The target is a transposase of the IS3/IS911 family from Alphaproteobacteria.

Target sequence: MGKANFTEDFKRDAVVQITERGYPVAEVAARLGISKYSLYEWRKRYGKPAAVARDDDQAAEVRRLKRELQRVTEERDILKKAAAYFAKDAK

Starting antibody Fv, with each chain numbered sequentially: VH: EVQLVQSGAEVKKPGSSVKVSCKASGGTFNNYEVSWVRQAPGQGLEWMGGIGILEGAANYAQKFQGRVTITADESTSTAYMELSSLRSEDTAVYYCARLELFGPYYYSSWGQGTLVTVSS VL: NFMLTQPHSVSESPGKTVTISCTRSSGSIGEYLLYWYQQRPGSAPTTVIYRYDERPSGVPDRFSGSIDSSSNSASLTISGLKTEDEADYYCQSDDDVAEPDVFGGGTKLTVL

Predicted starting complex, target first:
């Protein structure tokens, strides 16, 4: 019955949304379709606080956010593809 | 629609434990959350804790940490809440509520409630 | 830790409009998902508003939700009041730090 087989990379990326991007846990849970209680557990396991972010760095932050958005979007699309989509590989 | 049926009312003595069950009927999708919320007579709703069924990850309100254990049996679609070291102020109606993941993200089903009375 | 503060009771006449407030003590009202529940006497709660202002299927459109950043509060507004709306109403939200789910103290709505 419906066991999740989330990769370590997916879990770490989900936690980054919370600890580094500052999104609320419930929002990340809702967007990814995963339990917020799983995210709390993953945050405990993978969520060592990041060092204070470097300044000047708005440009670096934008690049980081773009990479992260791409990564999250790909994982969401894979989850949607597994559930409904079978014709095409979207990137 | 998923229906949640809880175990029957219980009368308990101080210092004992109670375990309340919450069985889902209808749905077979196992990617959901169950929260436990209690309500003392004449009082408001109080969140106790919750569990994500898929991985069995649970989280508890600080007030109940150390006294509450929330578990789930995926094969029977049943969640459990166990509260130990009962006191008279634990007299309440205990509700389970189910949140379907990968949807509008709200508690769409509530159990009928289980009255637990703690008295000597 | 944070609290959600609601008026203890409100009342209004049938056909009129009532607003029930929910003020958050810390953290921004708009940063964390907020819900409203209705509980009639002797019954389990039901969700009437999710995600600040969305209605579950079957909830009449005379129920609406809103938030106000300046007062750090949410509001449940019920227009065209009916006697069947007489119930307790709870807001609920979270924070990511200490308490994942926190309910307001509840508001008893009387329809006179």
């Amino acid at each position: 019955m419906g066991k999740a087989n989330f990769t370590e990379d997916f879990k770490r990326d989900a936690v980054v949304q919370i600890t580094e991007r500052g999104y609320p846990v419930a929002e990340v849970a809702a967007r990814l379709g995963i339990s917020k209680y799983s995210l709390y557990e993953w945050r405990k396991r993978y969520g060592k606080p990041a060092a204070v972010a470097r300044d000047d760095d708005q440009a670096a932050e934008v690049r980081r956010l773009k990479r992260e958005l791409q990564r999250v979007t790909e994982e969401r699309d894979i989850l949607k593809k597994a559930a409904a989509y079978f014709a095409k590989d979207a990137k | 629609e998923v229906q949640l049926v809880q175990s029957g009312a219980e009368v308990k003595k101080p210092g004992s434990s109670v375990k309340v069950s919450c069985k889902a009927s209808g749905g077979t999708f196992n990617n959901y959350e169950v929260s436990w919320v209690r309500q003392a007579p004449g009082q408001g709703l109080e969140w106790m804790g919750g569990i994500g069924i898929l991985e069995g990850a649970a989280n508890y309100a600080q007030k109940f940490q150390g006294r509450v254990t929330i578990t789930a049996d995926e094969s029977t679609s049943t969640a459990y809440m166990e509260l130990s070291s009962l006191r008279s102020e634990d007299t309440a109606v205990y509700y389970c509520a189910r949140l379907e993941l990968f949807g509008p993200y709200y508690y769409s089903s509530w159990g009928q409630g289980t009255l637990v009375t703690v008295s000597s | 830790n944070f609290m959600l503060t609601q008026p203890h009771s409100v009342s209004e006449s049938p056909g009129k409009t009532v607003t029930i407030s929910c003020t958050r003590s810390s953290g921004s009202i708009g940063e964390y998902l907020l819900y409203w529940y209705q509980q009639r006497p002797g019954s389990a709660p039901t969700t009437v508003i999710y995600r600040y202002d969305e209605r579950p299927s079957g909830v009449p459109d005379r129920f609406s939700g809103s938030i106000d950043s300046s007062s750090n509060s949410a509001s449940l507004t019920i227009s065209g009041l009916k006697t069947e709306d007489e119930a307790d109403y709870y807001c609920q939200s979270d924070d990511d730090v200490a308490e994942p789910d926190v309910f307001g103290g509840g508001t008893k709505l009387t329809v006179l």

All structures and effects on binding described here are computed predictions, and none has been measured.

## Mutant 1: H:Gly52

With methionine in place of H:Gly52, predicted affinity for the target goes down. (H: and L: mark the antibody's heavy and light chains, and target residues carry no prefix.) This glycine lies in CDR-H2, where it just grazes Ser35 and Tyr37 of the target. The mutant cannot be placed on the target with confidence, so its contacts are unknown. Glycine has only a hydrogen for a side chain, and a reasonable inference is that the site has no room for methionine. The starting design remains the template, the best design so far and the one on which the next mutant is built.

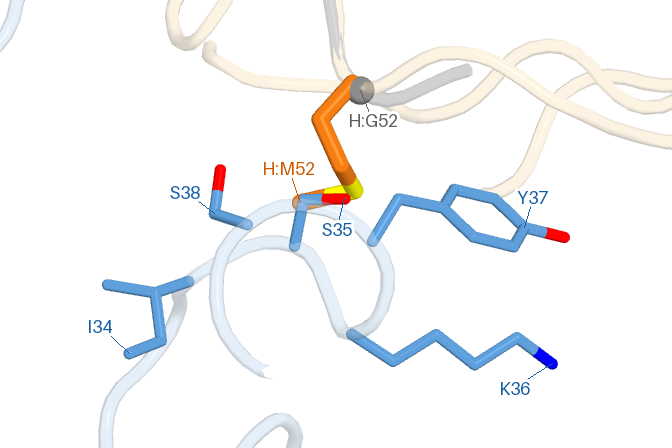
Methionine (orange) in place of H:Gly52 (gray), laid onto the template's pose, with target residues Ile34 through Ser38 in blue. Each close-up shows one of several predicted models, with close polar atoms joined by dashes; the discussion ignores those that don't recur across predictions.

## Mutant 2: H:Leu54

The next mutation is tyrosine in place of H:Leu54, and the computed verdict is neutral. The leucine, also in CDR-H2, rests against Ala4, whereas the larger tyrosine only skims the target's N-terminus from Met1 to Ala4. Next door, H:Glu55 loses its salt bridge to Lys11 and both its hydrogen bond and its packing with Trp42. In exchange, H:Glu55 packs against Ser38 and H:Leu101 against Gly33. The gains and losses may roughly cancel, and the template keeps its leucine.

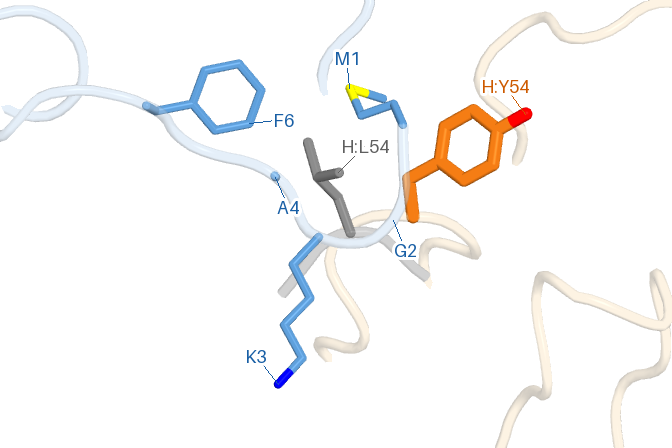
Tyrosine in place of H:Leu54, with target residues Met1, Gly2, Lys3, Ala4 and Phe6.

## Mutant 3: H:Gly52 and H:Glu55

As a result of valine in place of H:Gly52 and lysine in place of H:Glu55, predicted affinity falls. In the template, H:Glu55 forms a salt bridge with Lys11, hydrogen bonds to Ser38 and Trp42, and lies against the tryptophan. The mutant yields no reliable bound structure. Lysine would bring a positive charge near that of Lys11, while the branched valine could crowd Ser35 and Tyr37. Either could do harm, but their effects cannot be separated here. Neither mutation is kept.

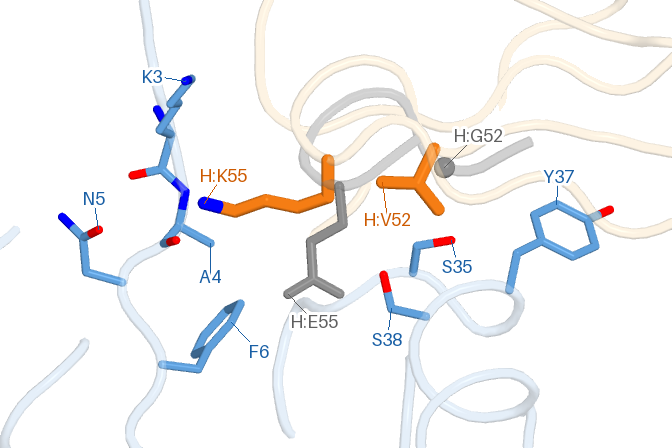
Valine in place of H:Gly52 and lysine in place of H:Glu55, laid onto the template's pose, with target residues including Phe6, Ser35, Tyr37 and Ser38.

## Mutant 4: H:Gly52

The mutant with leucine in place of H:Gly52 underperforms the template in modelled binding. Where glycine allows a light touch on Ser35 and Tyr37, leucine leaves the arrangement of the complex uncertain. Leucine and methionine differ in shape and flexibility yet give the same result, which suggests that the trouble is their bulk. The template is unchanged.

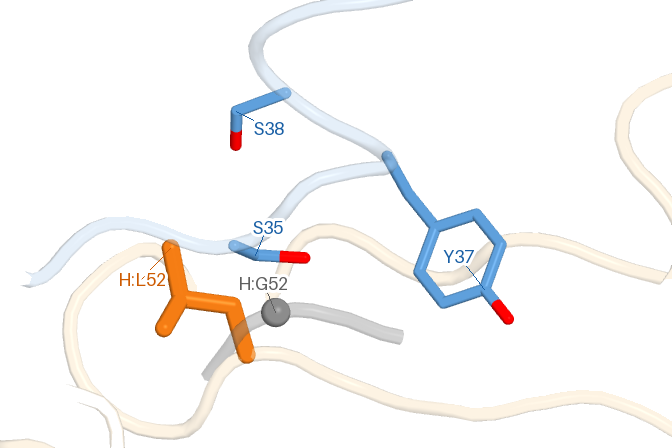
Leucine in place of H:Gly52, with target residues Ser35, Tyr37 and Ser38.

## Mutant 5: H:Ala58

Consider next threonine in place of H:Ala58: predicted binding improves. The alanine, further along CDR-H2, makes no consistent contact with the target. Threonine comes just within reach of Tyr37 and Glu41, and in CDR-H3, H:Leu101 gains packing against Gly33. Such light contacts explain the gain only in part. Threonine is β-branched and favors an extended backbone, so it may also steady this stretch of the antibody. This mutant becomes the template.

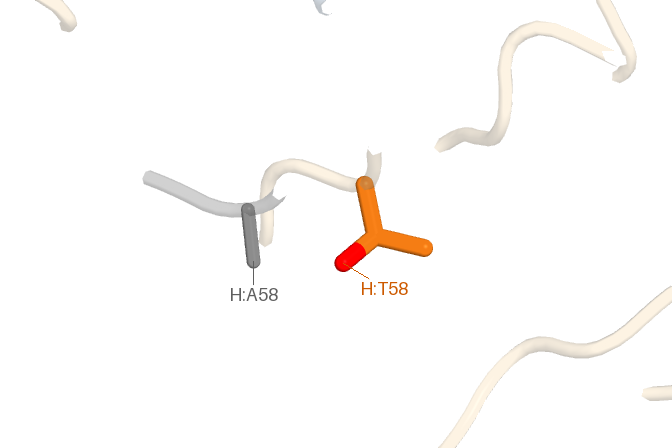
Threonine in place of H:Ala58, with no target residue near enough to be drawn.

## Mutant 6: H:Gly50

With tyrosine in place of H:Gly50, predicted affinity goes down sharply. This glycine, at the start of CDR-H2, lightly touches Tyr37, a target residue that also packs against H:Glu33, H:Trp47, H:Ala57 and H:Asn59. No dependable model of the mutant complex emerges. The missing side chain at H:Gly50 probably helps create the space for Tyr37, and a second aromatic ring would compete for it. The template retains glycine.

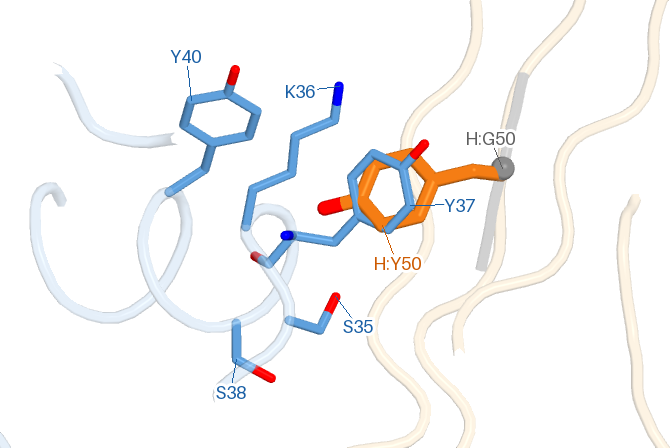
Tyrosine in place of H:Gly50, laid onto the template's pose, with target residues Ser35, Lys36, Tyr37, Ser38 and Tyr40.

## Mutant 7: L:Leu33

For phenylalanine in place of L:Leu33, the computed verdict is a gain. In CDR-L1, leucine packs against Ala26 on a target helix. Phenylalanine keeps that contact and extends to Glu27, while H:Tyr105 of CDR-H3 now also meets Ala26. Alanine leaves a low, nonpolar patch on a helix, and a broad ring plausibly covers both this patch and the aliphatic part of the adjacent glutamate better than leucine can. The mutation joins H:Thr58 in the template.

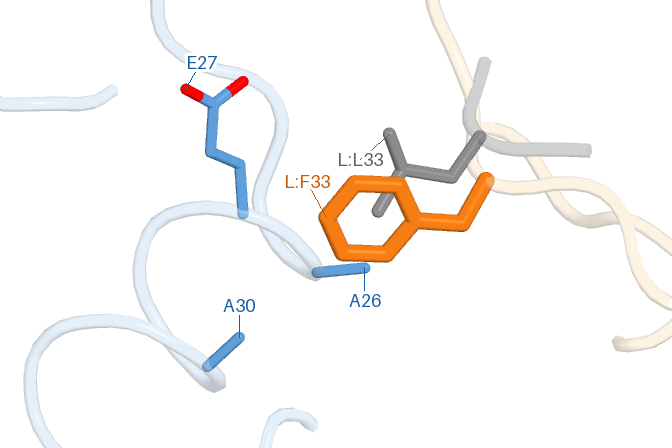
Phenylalanine in place of L:Leu33, with target residues Ala26, Glu27 and Ala30.

## Mutant 8: H:Ile51

As a result of phenylalanine in place of H:Ile51, much predicted affinity is lost. Both residues make only glancing contact with Tyr37, and the visible cost lies elsewhere, where H:Tyr105 no longer packs against Ala26. The contacts alone do not account for so large a drop. This CDR-H2 position usually points into the antibody domain, so the larger ring may disturb the support beneath the loop. Isoleucine stays.

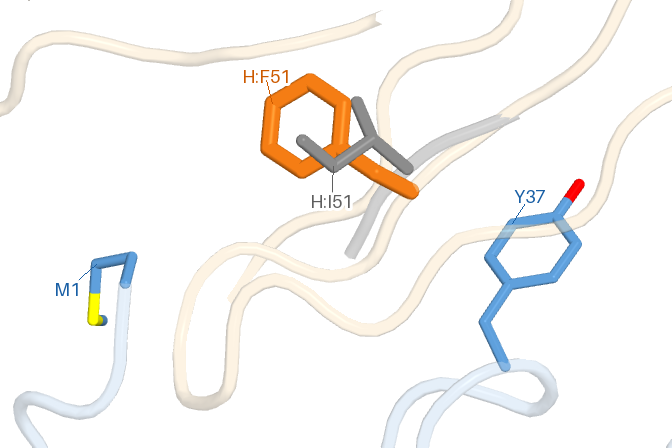
Phenylalanine in place of H:Ile51, with target residues Met1 and Tyr37.

## Mutant 9: H:Gly52

Built this time on the template carrying H:Thr58 and L:Phe33, the mutant with leucine in place of H:Gly52 falls far short of it in modelled binding. Glycine still sits close to Ser35 and Tyr37, and leucine again leaves the antibody without a well-defined position on the target. The gains made elsewhere apparently do nothing to relieve crowding at this site. The mutation is set aside.

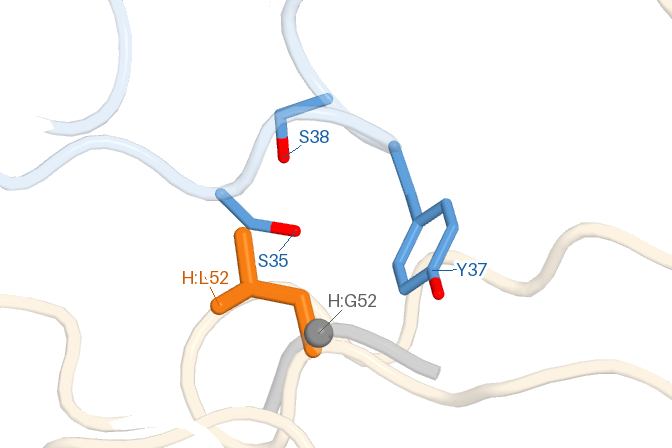
Leucine in place of H:Gly52, laid onto the template's pose, with target residues Ser35, Tyr37 and Ser38.

## Mutant 10: H:Tyr107

Now take histidine in place of H:Tyr107: predicted binding holds. The CDR-H3 tyrosine only brushes Tyr37, and the smaller histidine has no lasting contact with the target. Meanwhile H:Ala57 gains packing against Glu41. Trading a marginal contact for a modest one is consistent with little net change. With no advantage to histidine, the template keeps tyrosine.

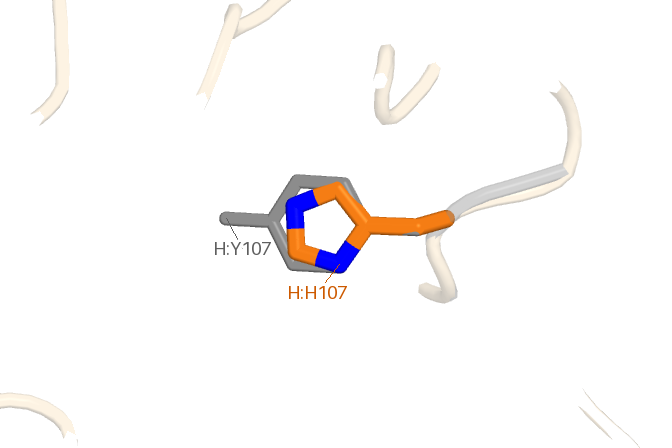
Histidine in place of H:Tyr107, with the template laid onto the mutant's pose and no target residue near enough to be drawn.

## Mutant 11: H:Leu54 and L:Glu31

With valine in place of H:Leu54 and arginine in place of L:Glu31, predicted affinity goes up. In CDR-H2, valine packs against Phe6, where leucine meets Ala4. In CDR-L1, glutamate scarcely reaches Pro24, but arginine lies against the proline and hydrogen bonds to the backbone of Gly22.

Both changes make chemical sense. Phe6 offers more nonpolar surface than an alanine does, and arginine can donate a hydrogen bond to a loop carbonyl, as a charged glutamate cannot. Since neither mutation is tested alone, the credit belongs to the pair, and both enter the template.

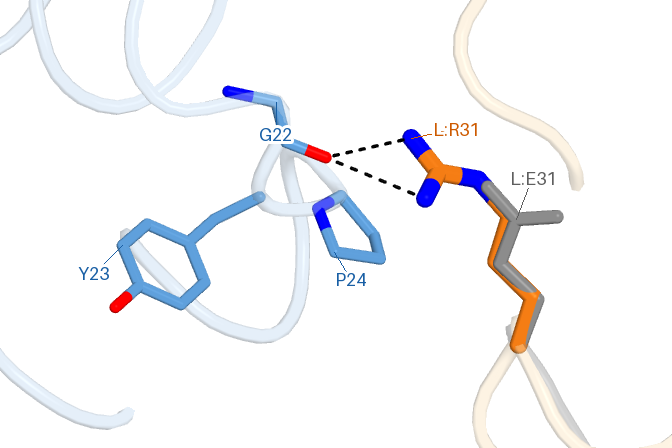
Arginine in place of L:Glu31, with the template laid onto the mutant's pose beside target residues Gly22, Tyr23 and Pro24.

## Mutant 12: H:Phe102

Leucine in place of H:Phe102 receives a computed verdict of neutral. The CDR-H3 phenylalanine lies against Gly33. Leucine gives up that packing and makes only faint contact with Phe86, while H:Ser35 in CDR-H1 picks up a hydrogen bond to Tyr37. Either the ring contributes little or the hydrogen bond offsets its loss. The mutation is not carried forward.

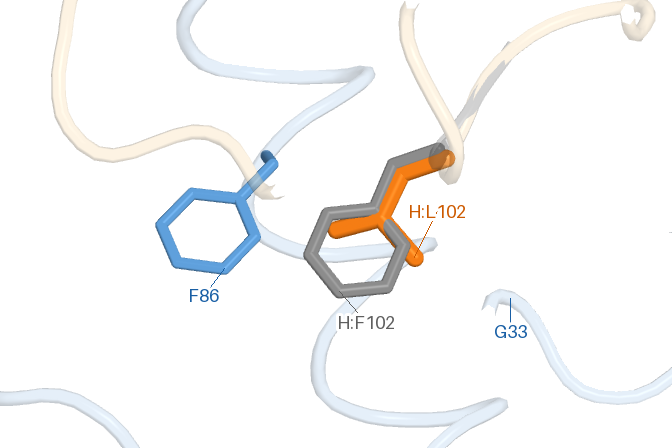
Leucine in place of H:Phe102, with the template laid onto the mutant's pose beside target residues Gly33 and Phe86.

## Mutant 13: L:Val97

As a result of aspartate in place of L:Val97, predicted affinity is neither gained nor lost. This CDR-L3 residue hydrogen bonds to Tyr40 through its own backbone, and aspartate preserves the bond. The hydrogen bond from H:Ser35 to Tyr37 appears here too. A main-chain contact can survive a switch from a nonpolar side chain to a charged one, and the result suggests that the valine side chain itself does little. The template stays as it is.

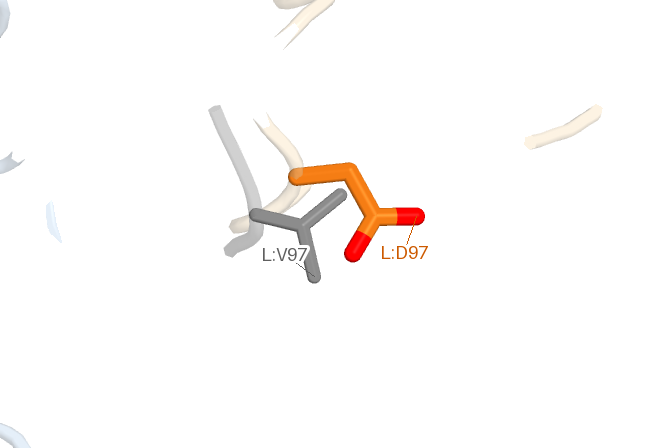
Aspartate in place of L:Val97, with the template laid onto the mutant's pose and no target residue near enough to be drawn.

## Mutant 14: L:Val97

The mutant with tyrosine in place of L:Val97 parallels the template in modelled binding. The backbone hydrogen bond to Tyr40 disappears, leaving only a slight contact with Arg43. Valine, aspartate and tyrosine thus fare about equally, which implies that neither the side chain nor that hydrogen bond is decisive. Valine is retained.

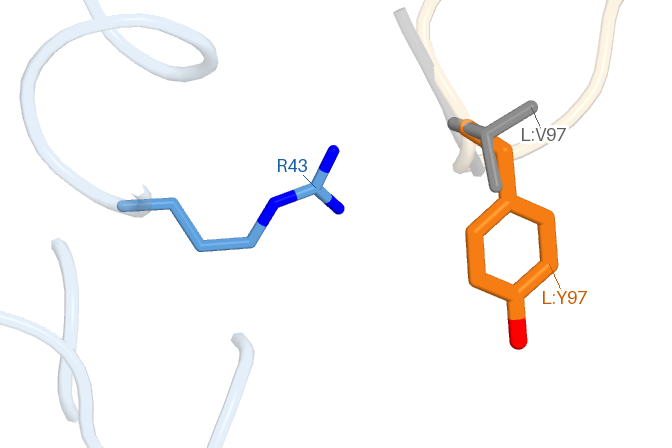
Tyrosine in place of L:Val97, with the template laid onto the mutant's pose beside target residue Arg43.

## Mutant 15: H:Gly50

Consider isoleucine in place of H:Gly50: predicted binding worsens greatly. Isoleucine packs against Tyr37, which glycine hardly touches, and the backbone of L:Asp95 gains a hydrogen bond to Tyr40. However, H:Glu33 loses its packing against Tyr37, and H:Glu55 its hydrogen bond to Trp42. As with tyrosine at this position, the likely cause is bulk that keeps Tyr37 from seating properly. A new contact need not help if it displaces existing ones, and the template keeps glycine.

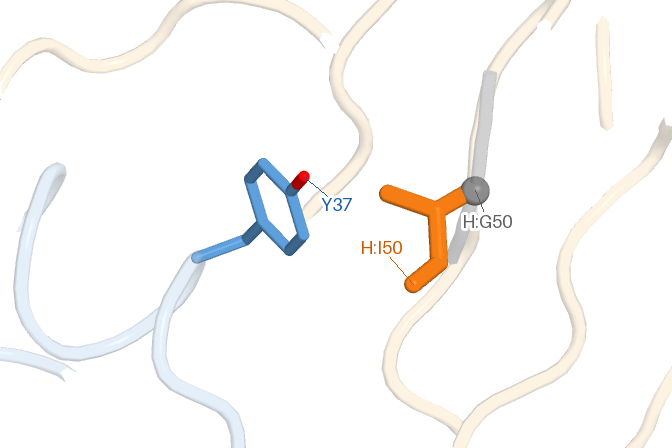
Isoleucine in place of H:Gly50, with the template laid onto the mutant's pose beside target residue Tyr37.

## The resulting design

The best design is mutant 11, which differs from the start by H:Val54, H:Thr58, L:Arg31 and L:Phe33. It is predicted to bind far better than the starting antibody, although confidence in its modelled interface is only moderate.

Final sequence: VH: EVQLVQSGAEVKKPGSSVKVSCKASGGTFNNYEVSWVRQAPGQGLEWMGGIGIVEGATNYAQKFQGRVTITADESTSTAYMELSSLRSEDTAVYYCARLELFGPYYYSSWGQGTLVTVSS VL: NFMLTQPHSVSESPGKTVTISCTRSSGSIGRYFLYWYQQRPGSAPTTVIYRYDERPSGVPDRFSGSIDSSSNSASLTISGLKTEDEADYYCQSDDDVAEPDVFGGGTKLTVL

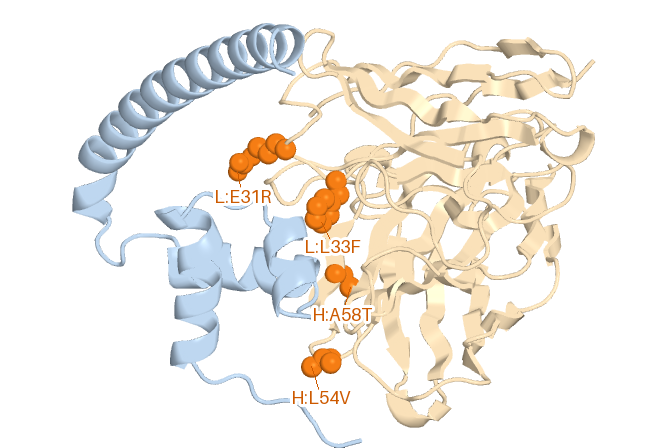
The whole final complex, with the target in pale blue, the antibody in pale orange and the side chains that differ from the start as orange spheres.

## What the target asks of a binder

The predictions favor a binder that surrounds Tyr37 while leaving it room. H:Glu33, H:Trp47, H:Ala57 and H:Asn59 supply the packing, and glycine is preferred to every replacement tried for H:Gly50 and H:Gly52. In the same loop, H:Ile51 is much better than phenylalanine, and H:Thr58 is better than alanine.

Around this center, acidic side chains suit the target's lysines and hydroxyl groups. H:Glu55 meets Lys11, Ser38 and Trp42, H:Glu33 hydrogen bonds to Ser35, and L:Asp94 and L:Asp101 pair with Lys36, though no single mutant isolates their contributions. Aromatic rings at L:Phe33 and H:Tyr105 cover the alanine-rich helix from Ala26 to Ala30, and H:Leu101 lies along the following loop. The predictions also favor, as a pair, the compact nonpolar H:Val54 against Phe6 and the long hydrogen-bond donor L:Arg31 beside Gly22 and Pro24.

The replacements tried for H:Phe102, H:Tyr107 and L:Val97 make little predicted difference. The change to avoid is added bulk from H:Gly50 through H:Gly52, beside Tyr37, and, less certainly, a positive charge in place of H:Glu55.